Interviewer: The target is thioredoxin from bacteria, a small redox protein that reduces disulfide bonds in other proteins.
Its sequence: MVIKITSVEQFDELINKNKVLVDFYADWCPPCRMIAPILEDVAKEVNNGVVIAKVDVDAHGSIAGRYNIFSIPTMILFEKGKEVRKQVGILPKDRLIAFIG
The starting binder is an antibody Fv, numbered sequentially along each chain.
Its heavy and light variable domains: VH: DVQLQESGPSLVKPSQTLSLTCSVTGDSITNDNWSWIRKFPGNRLEYMGFVTPRGVVFYNPSLKSRISITRDTSKNQYYLDLNSVTTEDTATYYCANTDNGYWGQGTLVTVSA VL: DIVLTQSPATLSVTPGNSVSLSCRASQSILNFLHWYQQKSHESPRLLIKYASELVSGIPSRFSGSGSGTDFTLSINSVETEDFGMYFCQQRYTAMSTFGGGTKLEIK

Computed backbone of the complex, before any changes:
């Protein structure tokens, strides 16, 4: 349901081919862990062709740097390979669904 | 028993680079996040940035054009460079892991002509 | 940025009395708030994690409460060793922020 990014190439292909909600997180980040179940619930309900992915900023610092991720958790919505919206912090399920649009 | 110690000059001239070292003992710097924090005259604390277990760095946006944090895992040290300092950068600089309550003793750096 | 506003700026108290220090966040930070004490010429000392978790080795006269935007540090029966600065720190985001502090001083 939620795709864990394993390479820069996978990330680039995903955002260029899809509408993608990306969660920037790390395992050492307690508030980031609170988002995980919310993302899984949203992934079950979203039927409009949006892909949900997550990027470990400690494993993929180059991706985090590209989008100026200065703090986590941060979510970015991508459309046509471009950042459309960015939110720092935790969103409850309803607000996350609205964030996706 | 994790201990942190700052070292570096106590006086820096304006426009120069402030450079500090944090030496960590009792744990590997690859096991947690490690931060630089400064306290200005008047007791205002500023979280400057941190380095992650895998060496990724995050900077306070207010400092991003001037700040660099690096590390040397073989020496178990991490470093602060702050470029183009002014008298407004006069502060006590701490290295820290704030979630575990680990702080260095702090080092006062004065920026003065 | 998440702004933390501490009040009062200065609190004068006679030892033996109890006090409460306030920290208010500009947005909900759930329970992701730490409390620090800093005495003159010392490094900060962590007192409370996650709004209410007393750190091992901290006297039980210290306690924390609150969630969301409003947080309180309480010191029951203040002792002379408790005078100094108290700071709150948010950990809701990895790039942290601190409150402006409350000075606790002898009356």
């Amino acid at each position: 349901m939620v795709i864990k990014i394993t390479s820069v190439e996978q990330f680039d292909e995903l955002i260029n081919k899809n509408k993608v909600l990306v969660d920037f997180y790390a395992d050492w980040c307690p508030p980031c862990r609170m988002i995980a179940p919310i993302l899984e619930d949203v992934a079950k309900e979203v039927n409009n062709g949006v892909v949900i992915a997550k990027v470990d900023v400690d494993a993929h610092g180059s991706i985090a740097g590209r989008y100026n991720i200065f703090s986590i958790p941060t979510m970015i919505l991508f459309e046509k390979g471009k950042e459309v919206r960015k939110q720092v912090g935790i969103l409850p399920k309803d607000r996350l669904i609205a964030f996706i649009g | 028993d994790v201990q942190l110690q700052e070292s570096g000059p106590s006086l820096v001239k304006p426009s120069q680079t402030l450079s500090l070292t944090c030496s960590v003992t009792g744990d590997s710097i690859t096991n947690d996040n490690w931060s630089w924090i400064r306290k200005f005259p008047g007791n205002r604390l500023e979280y400057m940035g941190f380095v992650t277990p895998r060496g990724v760095v995050f900077y306070n946006p207010s400092l991003k054009s001037r700040i660099s944090i690096t590390r040397d895992t073989s020496k178990n040290q991490y470093y602060l460079d702050l470029n183009s300092v002014t008298t407004e950068d006069t502060a006590t600089y701490y290295c820290a892991n704030t979630d575990n309550g680990y702080w260095g003793q702090g080092t006062l750096v004065t920026v003065s002509a | 940025d998440i702004v933390l506003t501490q009040s009062p700026a200065t609190l004068s108290v006679t030892p033996g009395n109890s006090v409460s220090l306030s920290c208010r966040a500009s947005q909900s930070i759930l329970n992701f708030l730490h409390w620090y004490q800093q005495k003159s010429h010392e490094s900060p000392r962590l007192l409370i994690k996650y709004a209410s978790e007393l750190v091992s080795g901290i006297p039980s006269r210290f306690s924390g409460s609150g969630s969301g935007t409003d947080f309180t540090l309480s010191i029951n029966s203040v002792e002379t060793e408790d005078f100094g600065m108290y700071f709150c720190q948010q950990r809701y985001t990895a790039m942290s922020t601190f409150g402006g502090g409350t000075k606790l001083e002898i009356k």
Where on the target does it sit?

Designer: On a largely hydrophobic patch built from W28, P30, P31, M34, V57, I69, F70, I72, V88 and I90, with one acidic residue, D58, at its side. Heavy-chain N33, F50, T52 and P53 cover W28, T52 and R54 also hydrogen-bond to D58, and F58 lies against V57, I69 and F70. Light-chain L30 and F32 cover M34 and the prolines, Y92 sits at I90, and A94 and M95 reach S71 and I72. The structures and binding effects discussed here are plausible, but they are computed, not measured.

Interviewer: Take heavy-chain V56W, in CDR-H2. Does it make the association with thioredoxin less stable?

Designer: Yes, much less stable, by prediction. V56 rests on D58 and G61, whereas W56 gives no reliably modelled placement. Perhaps so large a side chain is hard to fit here. The working design remains the starting antibody.

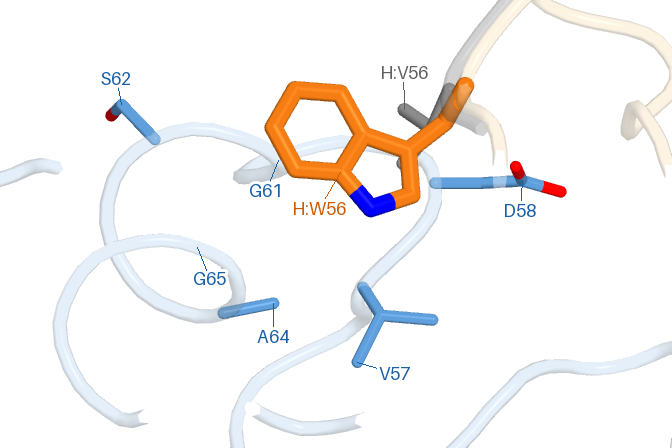
Heavy-chain V56W near target residues D58, G61 and S62, with the old side chain gray, the new one orange and the target blue. Only one of the repeated predictions is pictured each time, with dashes for its possible hydrogen bonds; the text counts only contacts that most of the models share.

Interviewer: Next is light-chain Y92L, in CDR-L3. Is this candidate a better binder than the working design?

Designer: No, the two are predicted to be on par. The Y92 side chain packs against G89 and I90 and hydrogen-bonds to the backbone of I90. L92 keeps only the I90 packing. Leucine's hydrophobic match to I90 may offset the lost hydrogen bond. The mutation isn't carried forward.

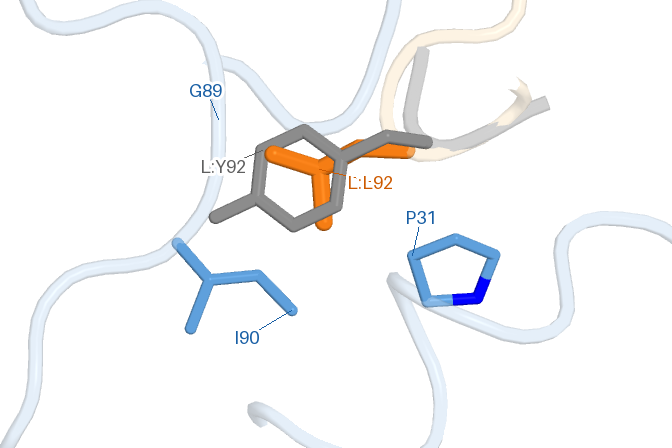
Light-chain Y92L beside target residues G89 and I90.

Interviewer: Now three together: heavy-chain T52M/P53V, in CDR-H2, with light-chain F32L, in CDR-L1. Does that give a better or a worse binder?

Designer: A worse one, according to the prediction. M52 still packs on W28 and D58 and adds V57, but T52's hydrogen bond to D58 is gone. V53 trades P53's contact with W28 for a backbone hydrogen bond to D58. L32 keeps P31 and M34 but loses P30. Heavy-chain F58 gains S71 and I72, and light-chain A94 gains I72, yet the total still falls short. The loss can't be pinned on one mutation, and the working design is unchanged.

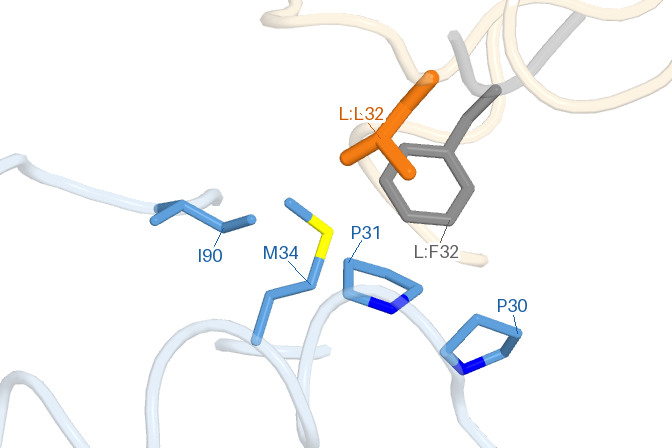
Light-chain F32L facing target residues P30, P31 and M34.

Interviewer: What about a different change at that light-chain position, F32V alone? Is the association less stable?

Designer: Yes, the model expects it to be far less stable. F32 covers P30, P31 and M34, and V32 has no dependable modelled position there. Valine is smaller and lacks the aromatic ring, so it probably fills this hydrophobic spot poorly. F32 stays.

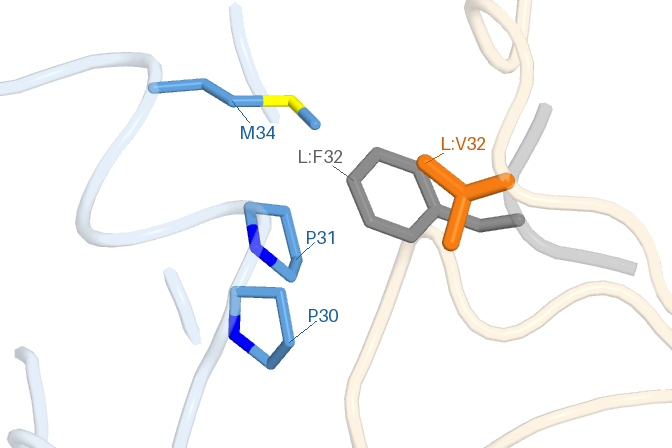
Light-chain F32V at target residues P30, P31 and M34.

Interviewer: Light-chain L30Y is close by in CDR-L1. Is it the better binder?

Designer: Yes, it's predicted to be better. L30 touches only M34, while Y30 touches M34 and I90. The larger aromatic side chain likely covers more of the hydrophobic surface. L30Y joins the working design.

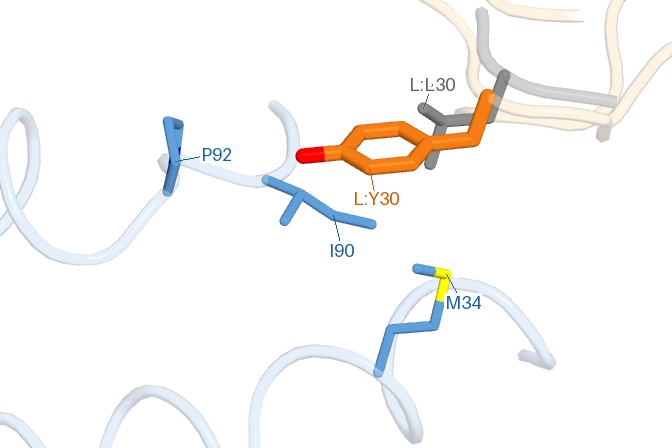
Light-chain L30Y near target residues M34 and I90.

Interviewer: Back to CDR-H2, with heavy-chain F50R/T52S/P53K. Does this candidate turn out better or worse?

Designer: Worse, in the prediction. R50 still packs on W28, and S52 keeps the W28 contact and the hydrogen bond to D58, but K53 makes only marginal contact with either residue. Nearby, R54 loses its backbone hydrogen bond to D58 and its A59 contact, and V56 loses G61. F58 picks up W28, S71 and I72. Placing charged side chains around the hydrophobic W28 may be part of the cost, though the three effects can't be separated. None is kept.

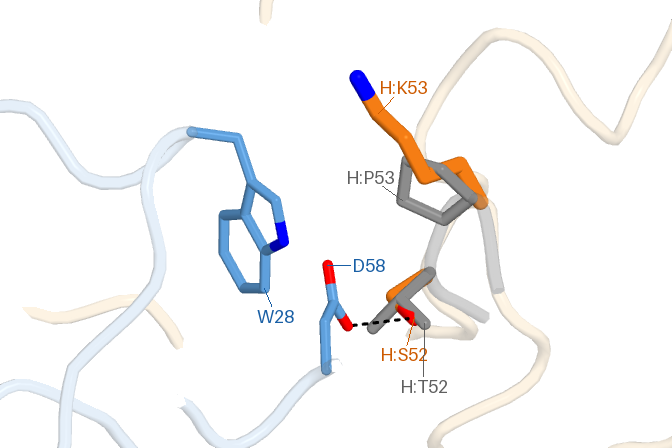
Heavy-chain T52S and P53K around target residues W28 and D58.

Interviewer: Then heavy-chain T52V/R54E with light-chain M95T, in CDR-L3. Is the association less stable?

Designer: Yes, and the predicted drop is large. T52 and R54 both hydrogen-bond to D58, and M95 packs on S71 and hydrogen-bonds to it through its backbone. None of the three replacements has a trustworthy modelled pose. E54 would put a negative charge near the acidic D58, a plausible source of repulsion, but the trio leaves the blame unassigned. The working design stands.

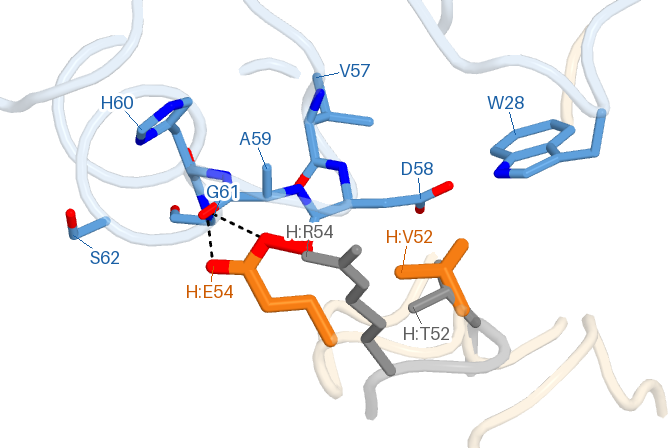
Heavy-chain R54E and T52V near target residues W28, D58 and A59.

Interviewer: The next candidate combines heavy-chain N33P, in CDR-H1, and V56W with light-chain Y92L. Is it a better binder than the working design?

Designer: Yes, it's the better binder by prediction. P33 still packs on W28, as N33 does. W56 now has a confident placement: it keeps D58 and G61, adds S62, and its side chain hydrogen-bonds to the backbone of D58. L92 keeps I90 without Y92's hydrogen bond. R54 loses A59, and A94 loses W28. The large W56 surface may help, but N33P is never tested alone, and V56W does badly by itself in the starting antibody, so the credit belongs to the set. All three mutations carry forward.

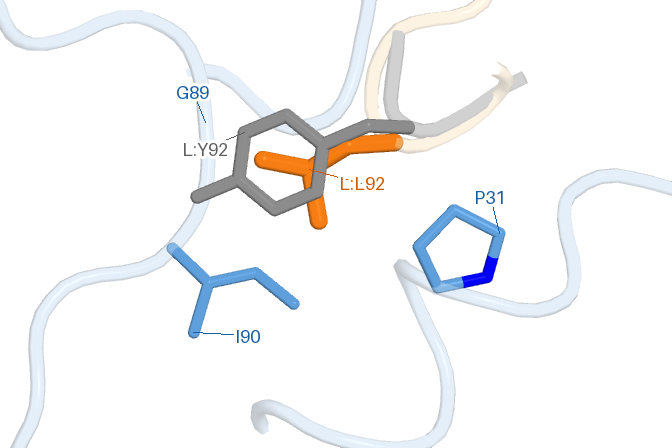
Light-chain Y92L beside target residues G89 and I90.

Interviewer: Light-chain Y50V sits in CDR-L2. Does it make a better or a worse binder?

Designer: Neither; the prediction has it comparable. Y50 only grazes P30, and V50 has no steady contact with the target. With so little at stake, the side chain probably matters little. Y50 is retained.

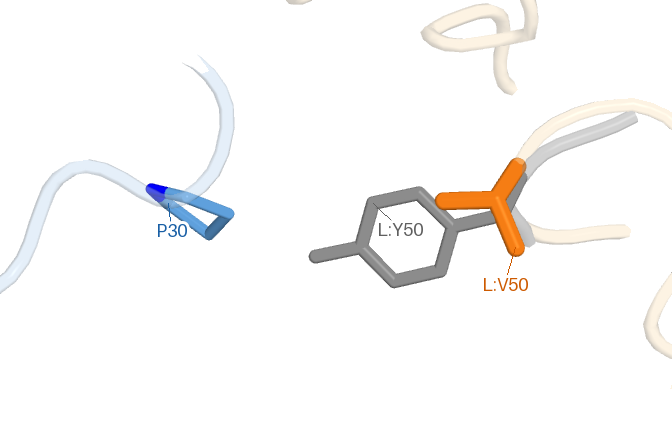
Light-chain Y50V near target residue P30.

Interviewer: Does light-chain M95H, in CDR-L3, make the association less stable?

Designer: Yes, much less stable, the model predicts. Yet H95 keeps M95's listed contacts, packing on F70 and S71 with a backbone hydrogen bond to S71, and heavy-chain F58 even gains A64. The contacts don't explain the drop. Histidine's greater polarity beside F70 is one possible reason. M95 stays.

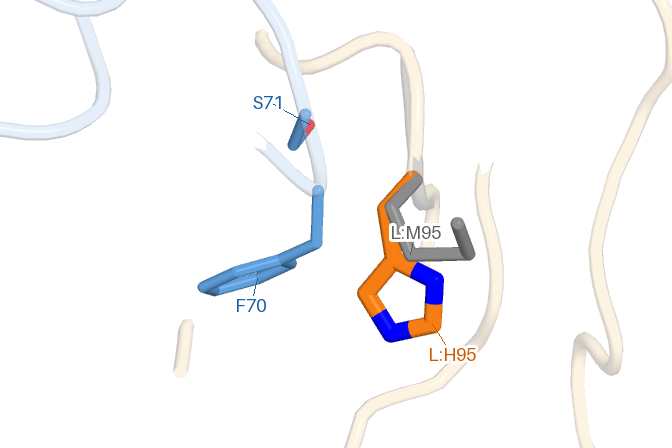
Light-chain M95H against target residues F70 and S71.

Interviewer: At the mutated CDR-L1 position, is light-chain Y30W a better binder than the working design?

Designer: No, they're predicted to be level. W30 keeps M34 and I90 and adds P92, and L92 also touches G89. Both side chains are large and aromatic, which may be why they score alike here. Y30 is kept.

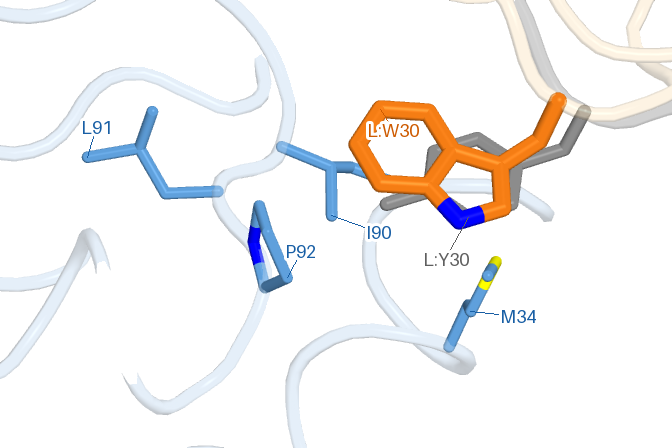
Light-chain Y30W near target residues M34, I90 and P92.

Interviewer: Next, heavy-chain P53I with light-chain F32P/T93K. Better or worse?

Designer: Far worse, by prediction. P53 packs on W28, F32 on P30, P31 and M34, and T93 on V88. All three replacements lack a confident modelled position. P32 gives up the aromatic ring and K93 sets a charge near hydrophobic V88, so either could hurt, but the candidate doesn't say which does. The working design holds.

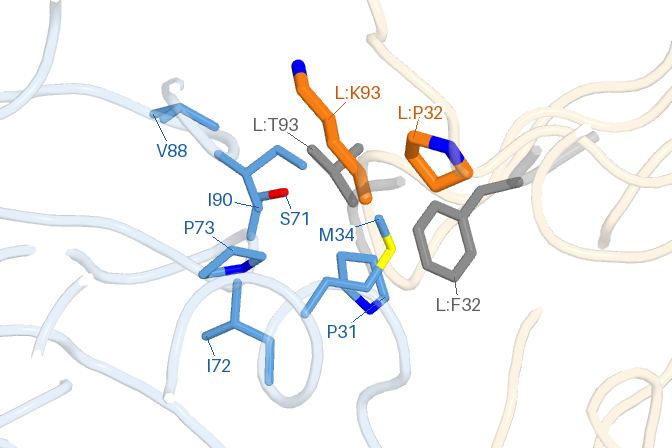
Light-chain F32P and T93K near target residues P31, M34 and V88.

Interviewer: Light-chain A94S is a small change in CDR-L3. Is the association less stable?

Designer: No, it's predicted to become more stable. S94 keeps A94's backbone hydrogen bonds to S71 and I72. Its side chain adds a hydrogen bond to the backbone of I72 and packs on that residue. The added hydroxyl is the likely reason. A94S enters the working design.

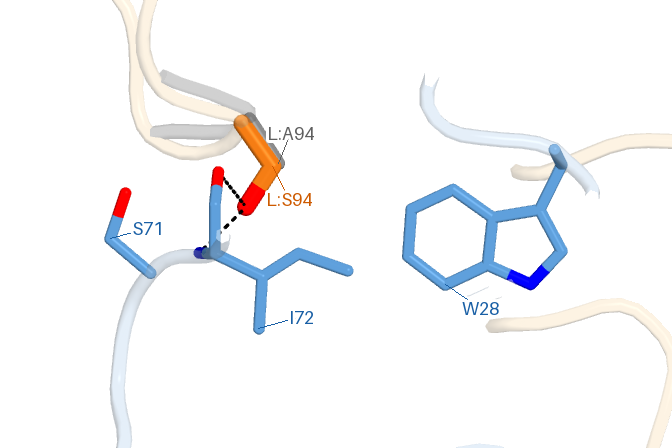
Light-chain A94S beside target residues S71 and I72.

Interviewer: Is light-chain L92I the better binder?

Designer: No, the prediction puts them on par. Both side chains pack on I90, and they are similar in size and hydrophobicity, which probably explains the tie. L92 remains.

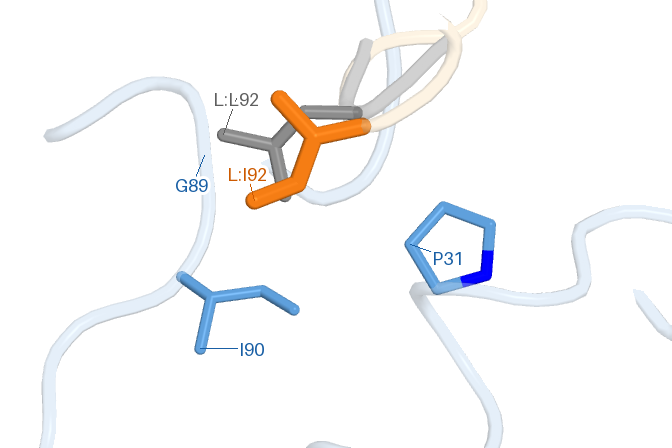
Light-chain L92I facing target residues G89 and I90.

Interviewer: Does light-chain R91Y, also in CDR-L3, make it better or worse?

Designer: Neither, as far as the model can tell. R91 and Y91 each make only slight contact with P31, so a change of charge and shape probably has little to act on. R91 is kept.

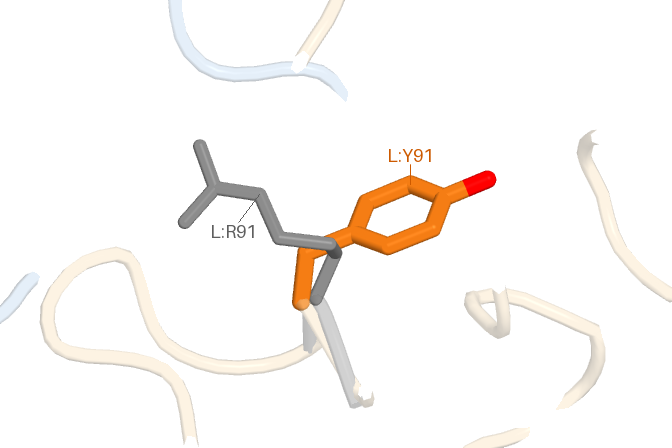
Light-chain R91Y, with no target residue close enough to be drawn.

Interviewer: And heavy-chain P53T, in CDR-H2: is the association less stable?

Designer: No, predicted stability is about the same. P53 packs on W28; T53 gives that up for a hydrogen bond to D58. One contact seems to offset the other. P53 stays.

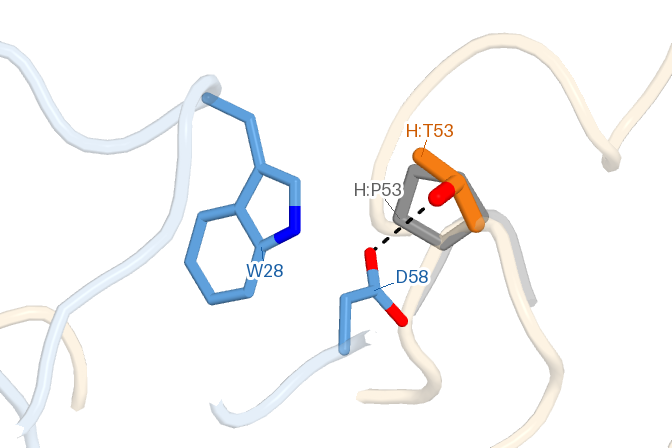
Heavy-chain P53T between target residues W28 and D58.

Interviewer: So which design finishes ahead?

Designer: The one carrying heavy-chain N33P/V56W and light-chain L30Y/Y92L/A94S, predicted to bind far better than the starting antibody.
Its sequence: VH: DVQLQESGPSLVKPSQTLSLTCSVTGDSITNDPWSWIRKFPGNRLEYMGFVTPRGWVFYNPSLKSRISITRDTSKNQYYLDLNSVTTEDTATYYCANTDNGYWGQGTLVTVSA VL: DIVLTQSPATLSVTPGNSVSLSCRASQSIYNFLHWYQQKSHESPRLLIKYASELVSGIPSRFSGSGSGTDFTLSINSVETEDFGMYFCQQRLTSMSTFGGGTKLEIK

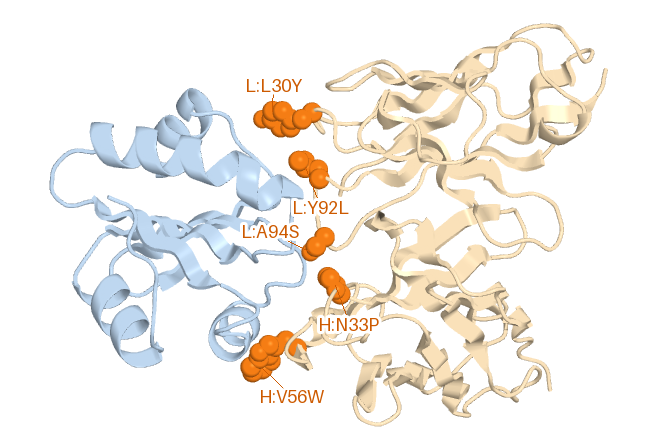
The final complex, with thioredoxin pale blue, the antibody pale orange and the side chains that differ from the start shown as orange spheres.

Interviewer: What does this target want from a binder?

Designer: The predictions favor aromatic side chains in CDR-L1. At light-chain 30, tyrosine improves on leucine and tryptophan matches it, over M34 and I90. At light-chain 32, phenylalanine should stay: valine alone does badly, and leucine and proline appear only in losing combinations.

In CDR-L3, they favor a small, hydrogen-bonding serine at 94, facing the backbone of I72, and methionine at 95, since histidine costs a lot for reasons the contacts don't show. Position 92 tolerates tyrosine, leucine or isoleucine against I90. Light-chain 50 and 91 offer little leverage.

On the heavy chain, W28 and D58 are the anchors. Keeping F50, T52 and R54 looks prudent, though their replacements are tested only in groups. Position 53 accepts proline or threonine. Tryptophan at 56 is favored only alongside N33P and Y92L, in a design that already has Y30. What to avoid, more tentatively, is acid near D58 and lysine against W28 or V88.